Substitutions in a nanobody directed at a Desulfacinum infernum protein

The target, a putative zinc- or iron-chelating domain-containing protein from Desulfacinum infernum, was represented by this sequence: MSRKSYGAPDFTLEDLYAMIPEMQCIDGCTECCRRFGVPSRTPLEDARIREYLASQGRTVLPAQGTTCPYLTDRGCTIYPVRPFTCRLFGTSPNYLCPHGARPLELLHEDLEAEIFARYQDFFHRGA

The starting binder was a nanobody (VHH): QVQLQESGGGLVQPGGSLRLSCAASGRTLSSARHSWFRQAPGKEREFVAVAFFKFGLTFYADSVQGRFTVSRDDAKNTVYLQMNSLKPEDTAVYYCAISELDRYGPYYSYWGQGTQVTVSS

This is the structural model for those sequences.
């Protein structure tokens, strides 16, 4: 079995998300989900969310002020497919969780820049 | 399931070098996020390095930048941490960790048991 070379392999949304460290959120905290409304997403992320919802017999929800419509008493109902912005919040000194939750490591400036550069490529690929 | 085993720790004099190994058993993890952490007695775990070998990217904590290098041998499914110009402050148990994200599943992290590095006169 030949090893894939580094260079020009297909870079996926899953690859992008894996570059972001997992947040160690305060148990039960949903404050960010109540402040930023419907999560911003690229066309590819939107398609991914629609596919996930369809698998559960659900459809996309309209905006409801500043509270994310996918938030329930049991947490985020699209957690496995939550978009880039929801995964990124709290992971960098530029947008720390105000309640003190932190990832295992904060994003270094160079890694953060690389993550954003790759995220921007999805605006051009998502058609 | 993935299991990780660190090796290569030991006693070394200041200025010396060691190479730690993190051998993975189970499936190949070429698209995973590979990290090194360390923990000195009485201190919290500290980030050392992270590598994304699929993309040729590595990042280091400021305290080890220029002295430590992460690499991989795909044939052996093993990640290395080359530690040069070692200082007493580098004394710690070193852990490797591998993280991956299933498509619709949870974020998985796998940790080794650790290997002791002691830098002492």
């Amino acid at each position: 079995m030949s090893r894939k070379s580094y260079g020009a392999p297909d870079f996926t949304l899953e690859d992008l998300y894996a570059m972001i460290p997992e947040m160690q959120c305060i148990d039960g905290c949903t404050e960010c989900c109540r402040r930023f409304g419907v999560p911003s997403r690229t066309p590819l992320e939107d398609a991914r969310i629609r596919e996930y919802l369809a698998s559960q017999g659900r459809t996309v929800l309209p905006a409801q002020g500043t509270t994310c419509p996918y938030l329930t008493d049991r947490g985020c109902t699209i957690y496995p497919v939550r978009p880039f912005t929801c995964r990124l919040f709290g992971t960098s000194p530029n947008y720390l969780c105000p309640h003190g939750a932190r990832p295992l490591e904060l994003l270094h400036e160079d890694l953060e820049a690389e993550i954003f550069a790759r995220y921007q490529d999805f605006f051009h690929r998502g058609a | 399931q993935v299991q990780l085993q660190e090796s290569g720790g030991g006693l070394v004099q200041p200025g010396g070098s060691l190479r730690l190994s993190c051998a993975a058993s189970g499936r190949t993890l070429s698209s995973a996020r590979h990290s090194w952490f360390r923990q000195a007695p009485g201190k919290e775990r500290e980030f050392v390095a992270v590598a994304f070998f699929k993309f040729g990217l590595t990042f280091y904590a400021d305290s080890v930048q220029g002295r430590f290098t992460v690499s991989r041998d795909d044939a052996k499914n093993t990640v290395y941490l080359q530690m040069n110009s070692l200082k007493p402050e580098d004394t710690a148990v070193y852990y490797c960790a591998i993280s991956e994200l299933d498509r619709y599943g949870p974020y998985y992290s796998y940790w080794g048991q650790g290997t002791q590095v002691t830098v002492s006169s």

The site spanned helices and loops of the target. From the binder's CDR2 loop, F52 and F55 covered a hydrophobic patch at target F11, M19 and L111, and K54 formed a salt bridge with target D15. In CDR1, R33 paired with target E105, while CDR3 reached target Y17, E22, Y52 and V81. Numbering is sequential along each chain and follows no antibody scheme. All structures were modeled, and every binding effect is a prediction rather than a measurement.

Given V50I in CDR2, the model expected improved binding over the starting design. Valine had grazed target E105, whereas the slightly larger isoleucine grazed L111, and binder Y104 lost its packing against target Y52. These contacts did not clearly explain the gain. The mutant became the working design.

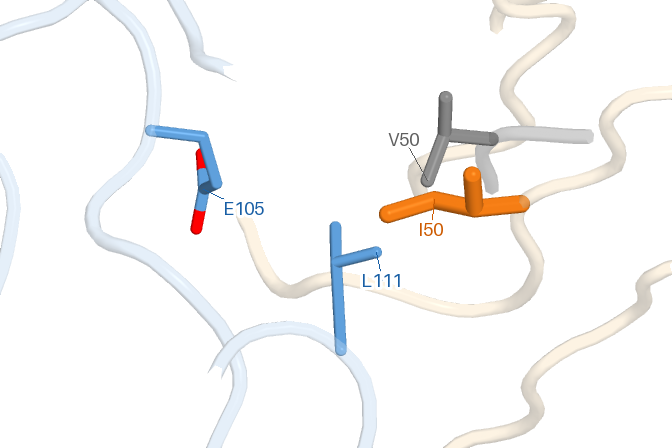
V50I beside target E105 and L111, with the old side chain gray, the new one orange and target residues blue. The close-ups each come from a single predicted structure, whose polar contacts are dashed; some don't hold up in repeat predictions, and the text doesn't count them.

Within the binder's CDR3, the P106M substitution decreased predicted affinity. Proline had made no steady contact, and methionine rested against target Y79, but binder Y104 lost contact with target V81, possibly because the loop shifted. Proline was retained.

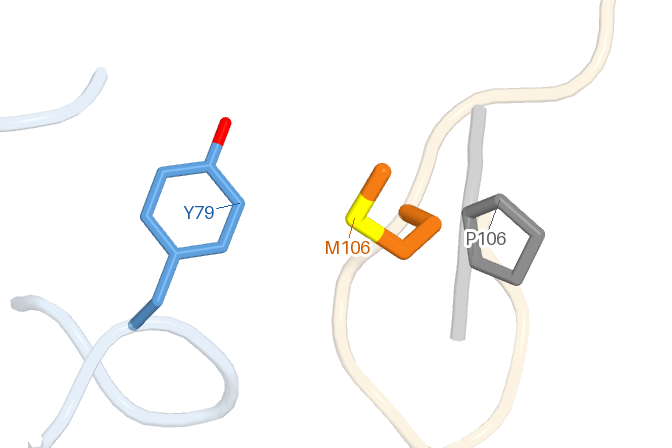
P106M beside target Y79.

Following K54Y and F55Y in CDR2 and Y107L in CDR3, the target was predicted to be bound far worse than by the working design. K54 had paired with target D15, F55 had lain against F11 and D15, and Y107 against E22. The mutant could not be placed reliably, leaving its contacts unknown, and it was dropped.

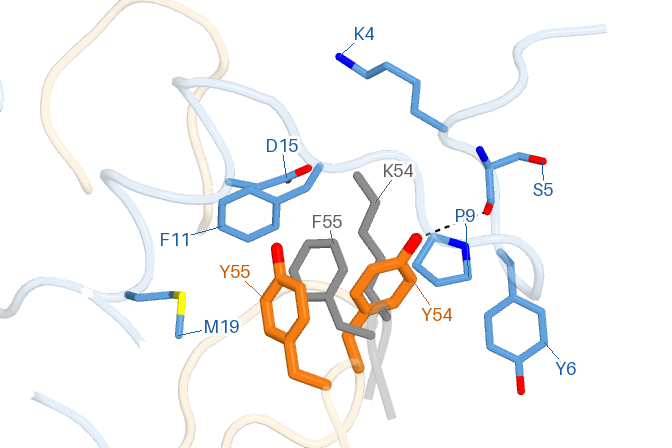
F55Y and K54Y with target residues including P9, F11, D15 and M19.

Versus the working design, the I50F mutant was predicted to be much the weaker binder. Isoleucine had only brushed target L111, and phenylalanine gave no dependable complex. The position may lack room for an aromatic ring, and isoleucine stayed.

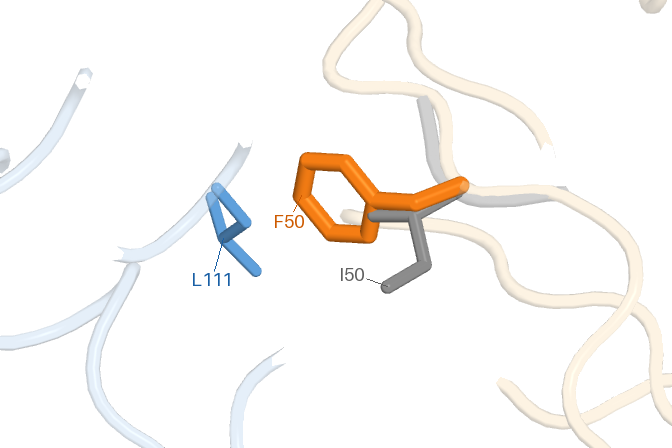
I50F laid onto the earlier design's pose, beside target L111.

Given R33D, F55V and Y107F, one in each CDR, the model expected greatly diminished binding. The original residues had contacted target P21, F11 and D15, and E22, respectively, and the mutant's placement was uncertain. An aspartate near target E105 may have been repelled, although that substitution was not isolated. None was kept.

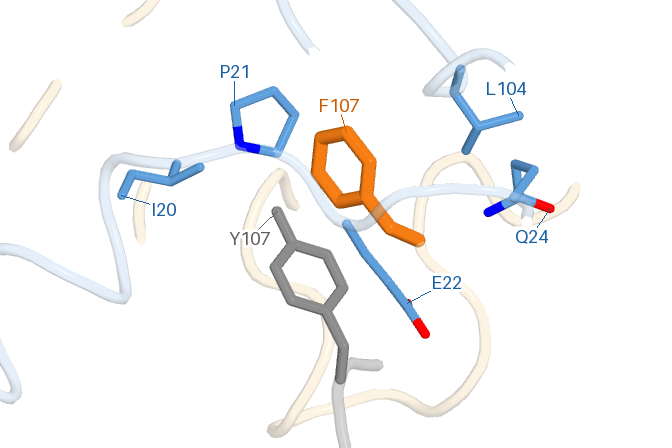
Y107F laid onto the earlier design's pose, near target I20, P21 and E22.

Within the binder, F55V and Y104A together decreased predicted affinity. V55 still met target F11 but no longer reached D15. In CDR3, Y104 had packed against target R48 and V81, whereas alanine only skimmed P80. Both smaller side chains probably buried less surface, and the pair was discarded.

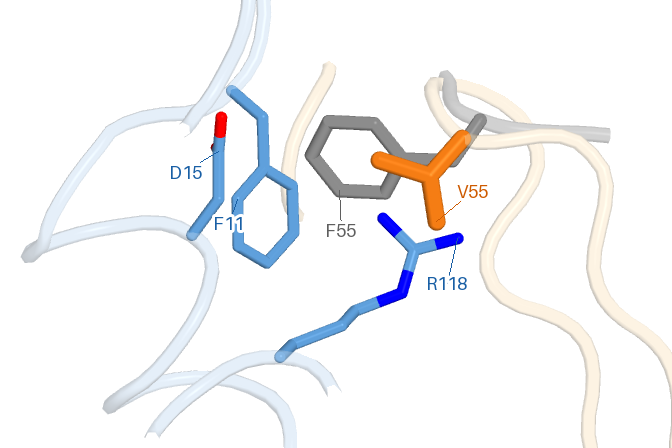
F55V with target F11, D15 and R118.

Following F52N and F55M, the target was expected to be bound far worse than by the working design. F52 had covered target M19 and L111, and F55 had covered F11 and D15. No reliable arrangement emerged, perhaps because polar asparagine suited the hydrophobic patch poorly. Both phenylalanines were retained.

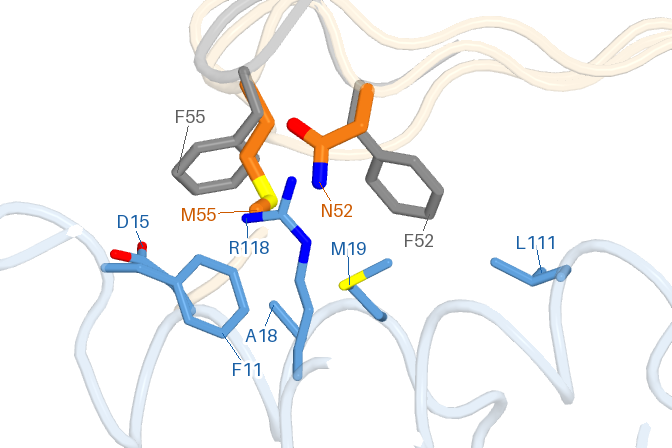
F55M and F52N laid onto the earlier design's pose, near target F11, D15, M19 and L111.

Versus the working design, the mutant carrying L29S, F55L and P106M was predicted to be the stronger binder. In CDR1, L29 had lacked a steady partner, whereas serine hydrogen-bonded to target E14. Nearby binder S31 gained packing against target E14 and D15 and a hydrogen bond to D15. L55 kept target F11 and D15 and added M19, and M106 again met Y79. Packing was lost between binder F37 and target E105, and between binder R103 and target E14. Because P106M alone had been unfavorable, the gain probably depended on one or both of the other substitutions. All three were carried forward.

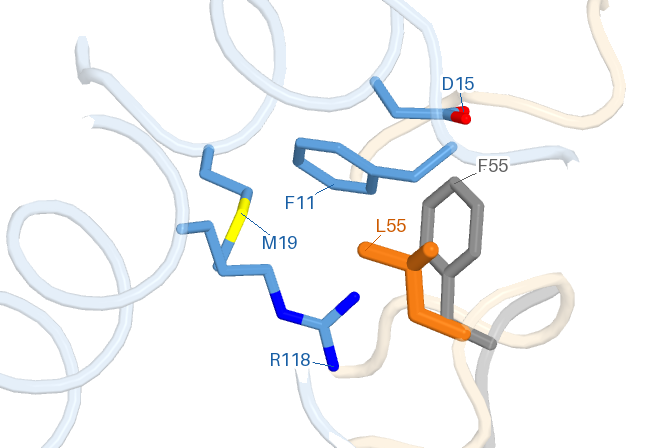
F55L with target F11, D15, M19 and R118.

Given R33W, I50V and G105I, the model expected sharply diminished binding. R33 had hydrogen-bonded to the backbone of target M19 and rested on P21, I50 had grazed L111, and the backbone of G105 in CDR3 had bonded to R87. The mutant had no trustworthy placement and was set aside. Losing arginine's hydrogen bond or glycine's flexibility could have contributed.

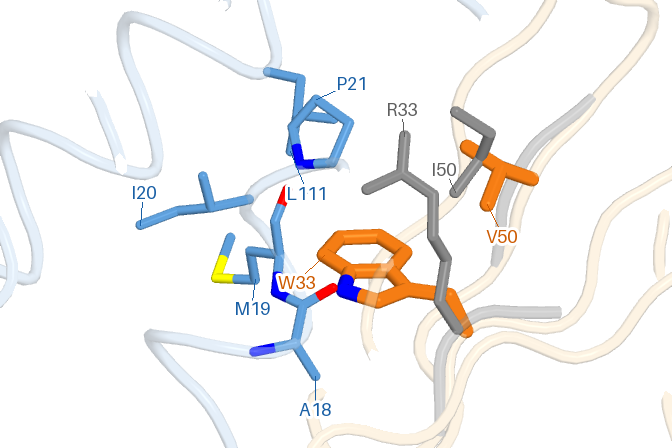
R33W and I50V laid onto the earlier design's pose, near target M19, P21 and L111.

Within the binder, F52R and G105E greatly decreased predicted affinity. They put a charge where F52 had covered target M19 and L111, and a side chain where glycine's backbone had bonded to target R87. Either could have disrupted the fit, but the complex was too uncertain to tell, and neither was kept.

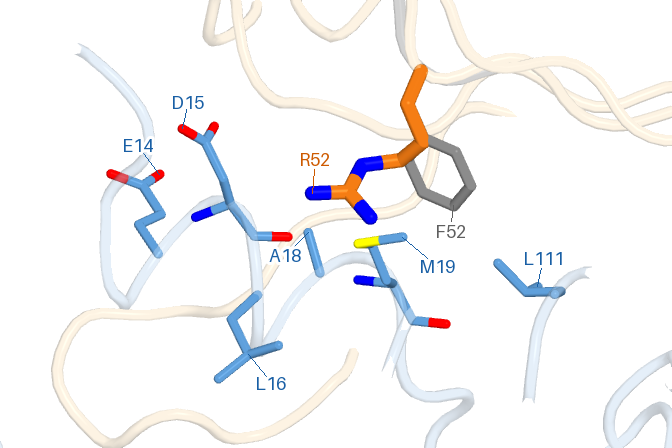
F52R laid onto the earlier design's pose, near target D15, A18, M19 and L111.

Following Y107K, the target was predicted to be bound far worse than by the working design. Tyrosine had hydrogen-bonded to the backbone of target Y17 and I20 while lying against E22, and lysine yielded no reliable complex. A flexible, charged chain apparently could not replace a rigid ring and its hydroxyl, even beside an acidic residue. Tyrosine stayed.

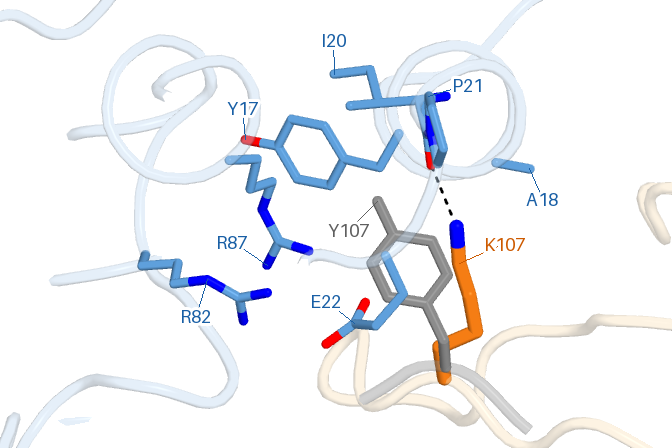
Y107K with target residues including Y17, I20 and E22.

Versus the working design, the mutant carrying S29N, L57K and Y107F was predicted to bind much more weakly. S29 had bonded to target E14, and L57 in CDR2 had rested on E114. Phenylalanine lacked the hydroxyl that presumably linked Y107 to the target backbone, but without a dependable placement no single cause could be assigned. The mutant was dropped.

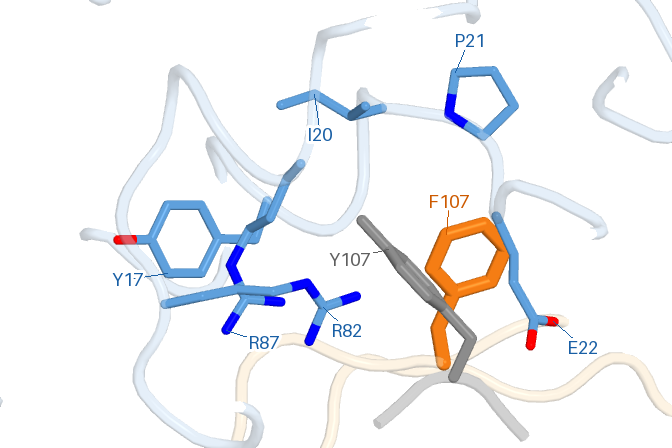
Y107F laid onto the earlier design's pose, near target Y17, I20 and E22.

Given I50V in CDR2 and S99T in CDR3, the model expected improved binding. Residue 50 grazed target L111 before and after, and neither residue at 99 made steady contact. Elsewhere, framework D62 gained a hydrogen bond to target H108. The local contacts did not explain the gain, and since isoleucine had earlier been favored over valine, an indirect or context-dependent effect seemed likely. Both substitutions entered the working design.

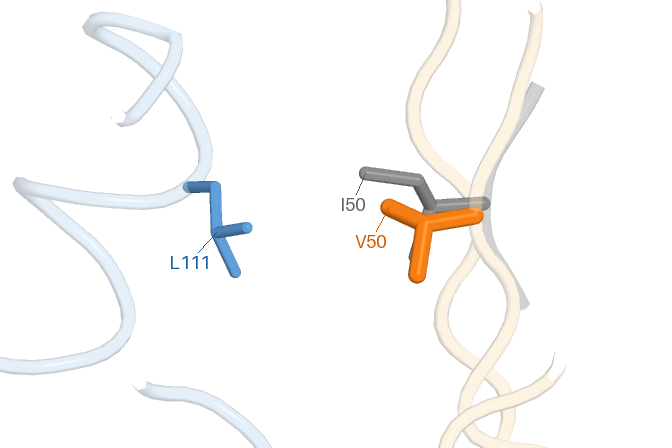
I50V beside target L111.

Within the binder, the K54N substitution greatly decreased predicted affinity. Lysine had packed against target D10 and D15, bonded to the D10 backbone and formed a salt bridge with D15. Asparagine made only a hydrogen bond to D15, suggesting that both reach and positive charge mattered here. Lysine was retained.

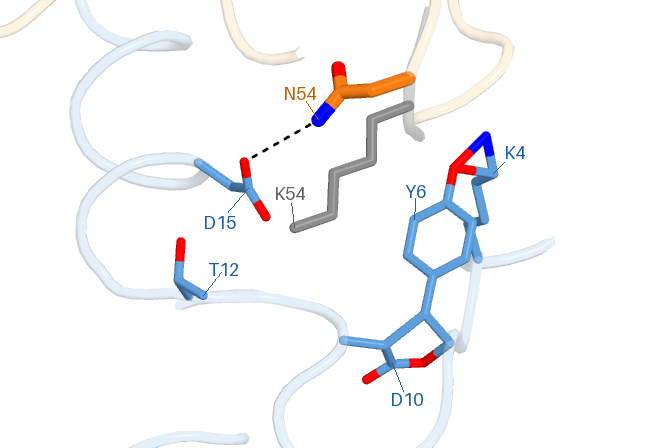
K54N with target residues including D10, T12 and D15.

Following S31Y, L55V and L101K, the target was expected to be bound far worse than by the working design. Y31 still lay against target E14 and D15 but lost the hydrogen bond to D15, and V55 fell short of M19. In CDR3, K101 traded leucine's packing against target E14, Y17 and A18 for a salt bridge with E14. Hydrogen bonds from binder S29, K54 and Y104 to target E14, D10 and R48, respectively, also disappeared. The new ion pair apparently did not offset these losses, and the mutant was discarded.

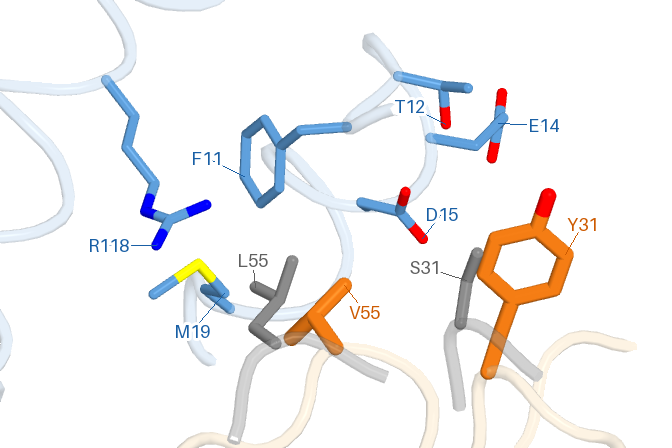
S31Y and L55V with target residues including F11, E14, D15 and M19.

Versus the working design, the mutant carrying S31H, K54R and L101Y was predicted to be much the weaker binder. H31 and R54 preserved their predecessors' contacts, while Y101 kept target Y17 and A18 but lost E14. Binder S29 lost its bond to target E14, and binder Y104 lost both its backbone bond to target R48 and its packing against Y52. The bulkier side chains may together have displaced the loops, and none was kept.

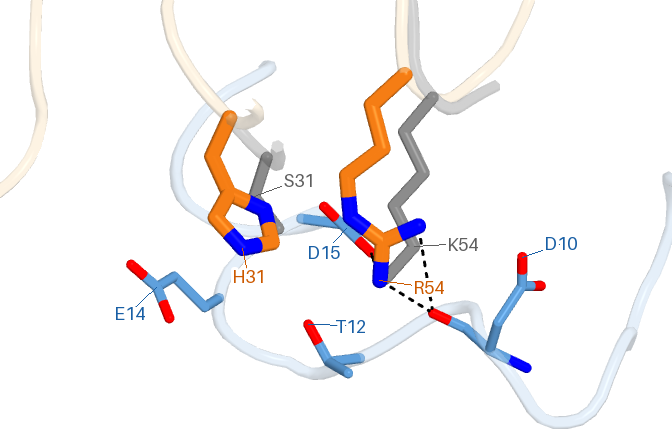
K54R and S31H with target D10, T12, E14 and D15.

The best design overall carried L29S, F55L, S99T and P106M, with position 50 back at valine, and was predicted to bind far better than the starting nanobody: QVQLQESGGGLVQPGGSLRLSCAASGRTSSSARHSWFRQAPGKEREFVAVAFFKLGLTFYADSVQGRFTVSRDDAKNTVYLQMNSLKPEDTAVYYCAITELDRYGMYYSYWGQGTQVTVSS

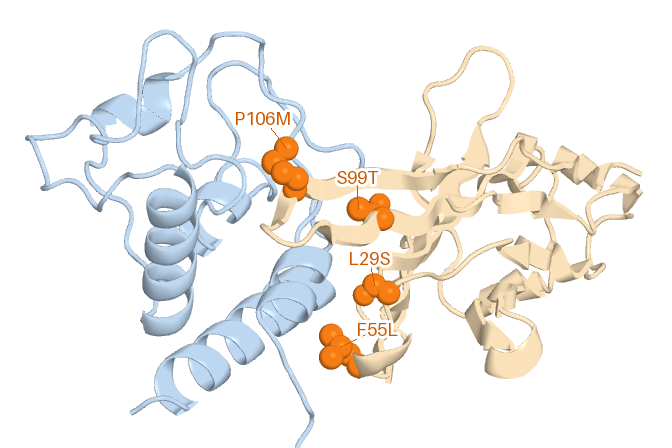
The final complex, with the target pale blue, the binder pale orange and side chains that differ from the start as orange spheres.

Overall, the predictions favored a binder that met the target's acidic D10, E14 and D15 with lysine at 54 and small hydroxyl side chains at 29 and 31. They favored hydrophobic F52 and L55 over target F11, M19 and L111, and leucine at 101 against target Y17 and A18. Binder R33 and Y107 supplied hydrogen bonds to the target backbone, Y104 provided aromatic packing, and G105 bonded to target R87 through its own backbone. Position 50 accepted valine or isoleucine, depending on context. Single substitutions argued most clearly against phenylalanine at 50, asparagine at 54 and lysine at 107. With less certainty, combined substitutions argued against polar or charged residues at 52, valine at 55, alanine at 104, bulky rings at 31, and replacing R33, L101 or G105.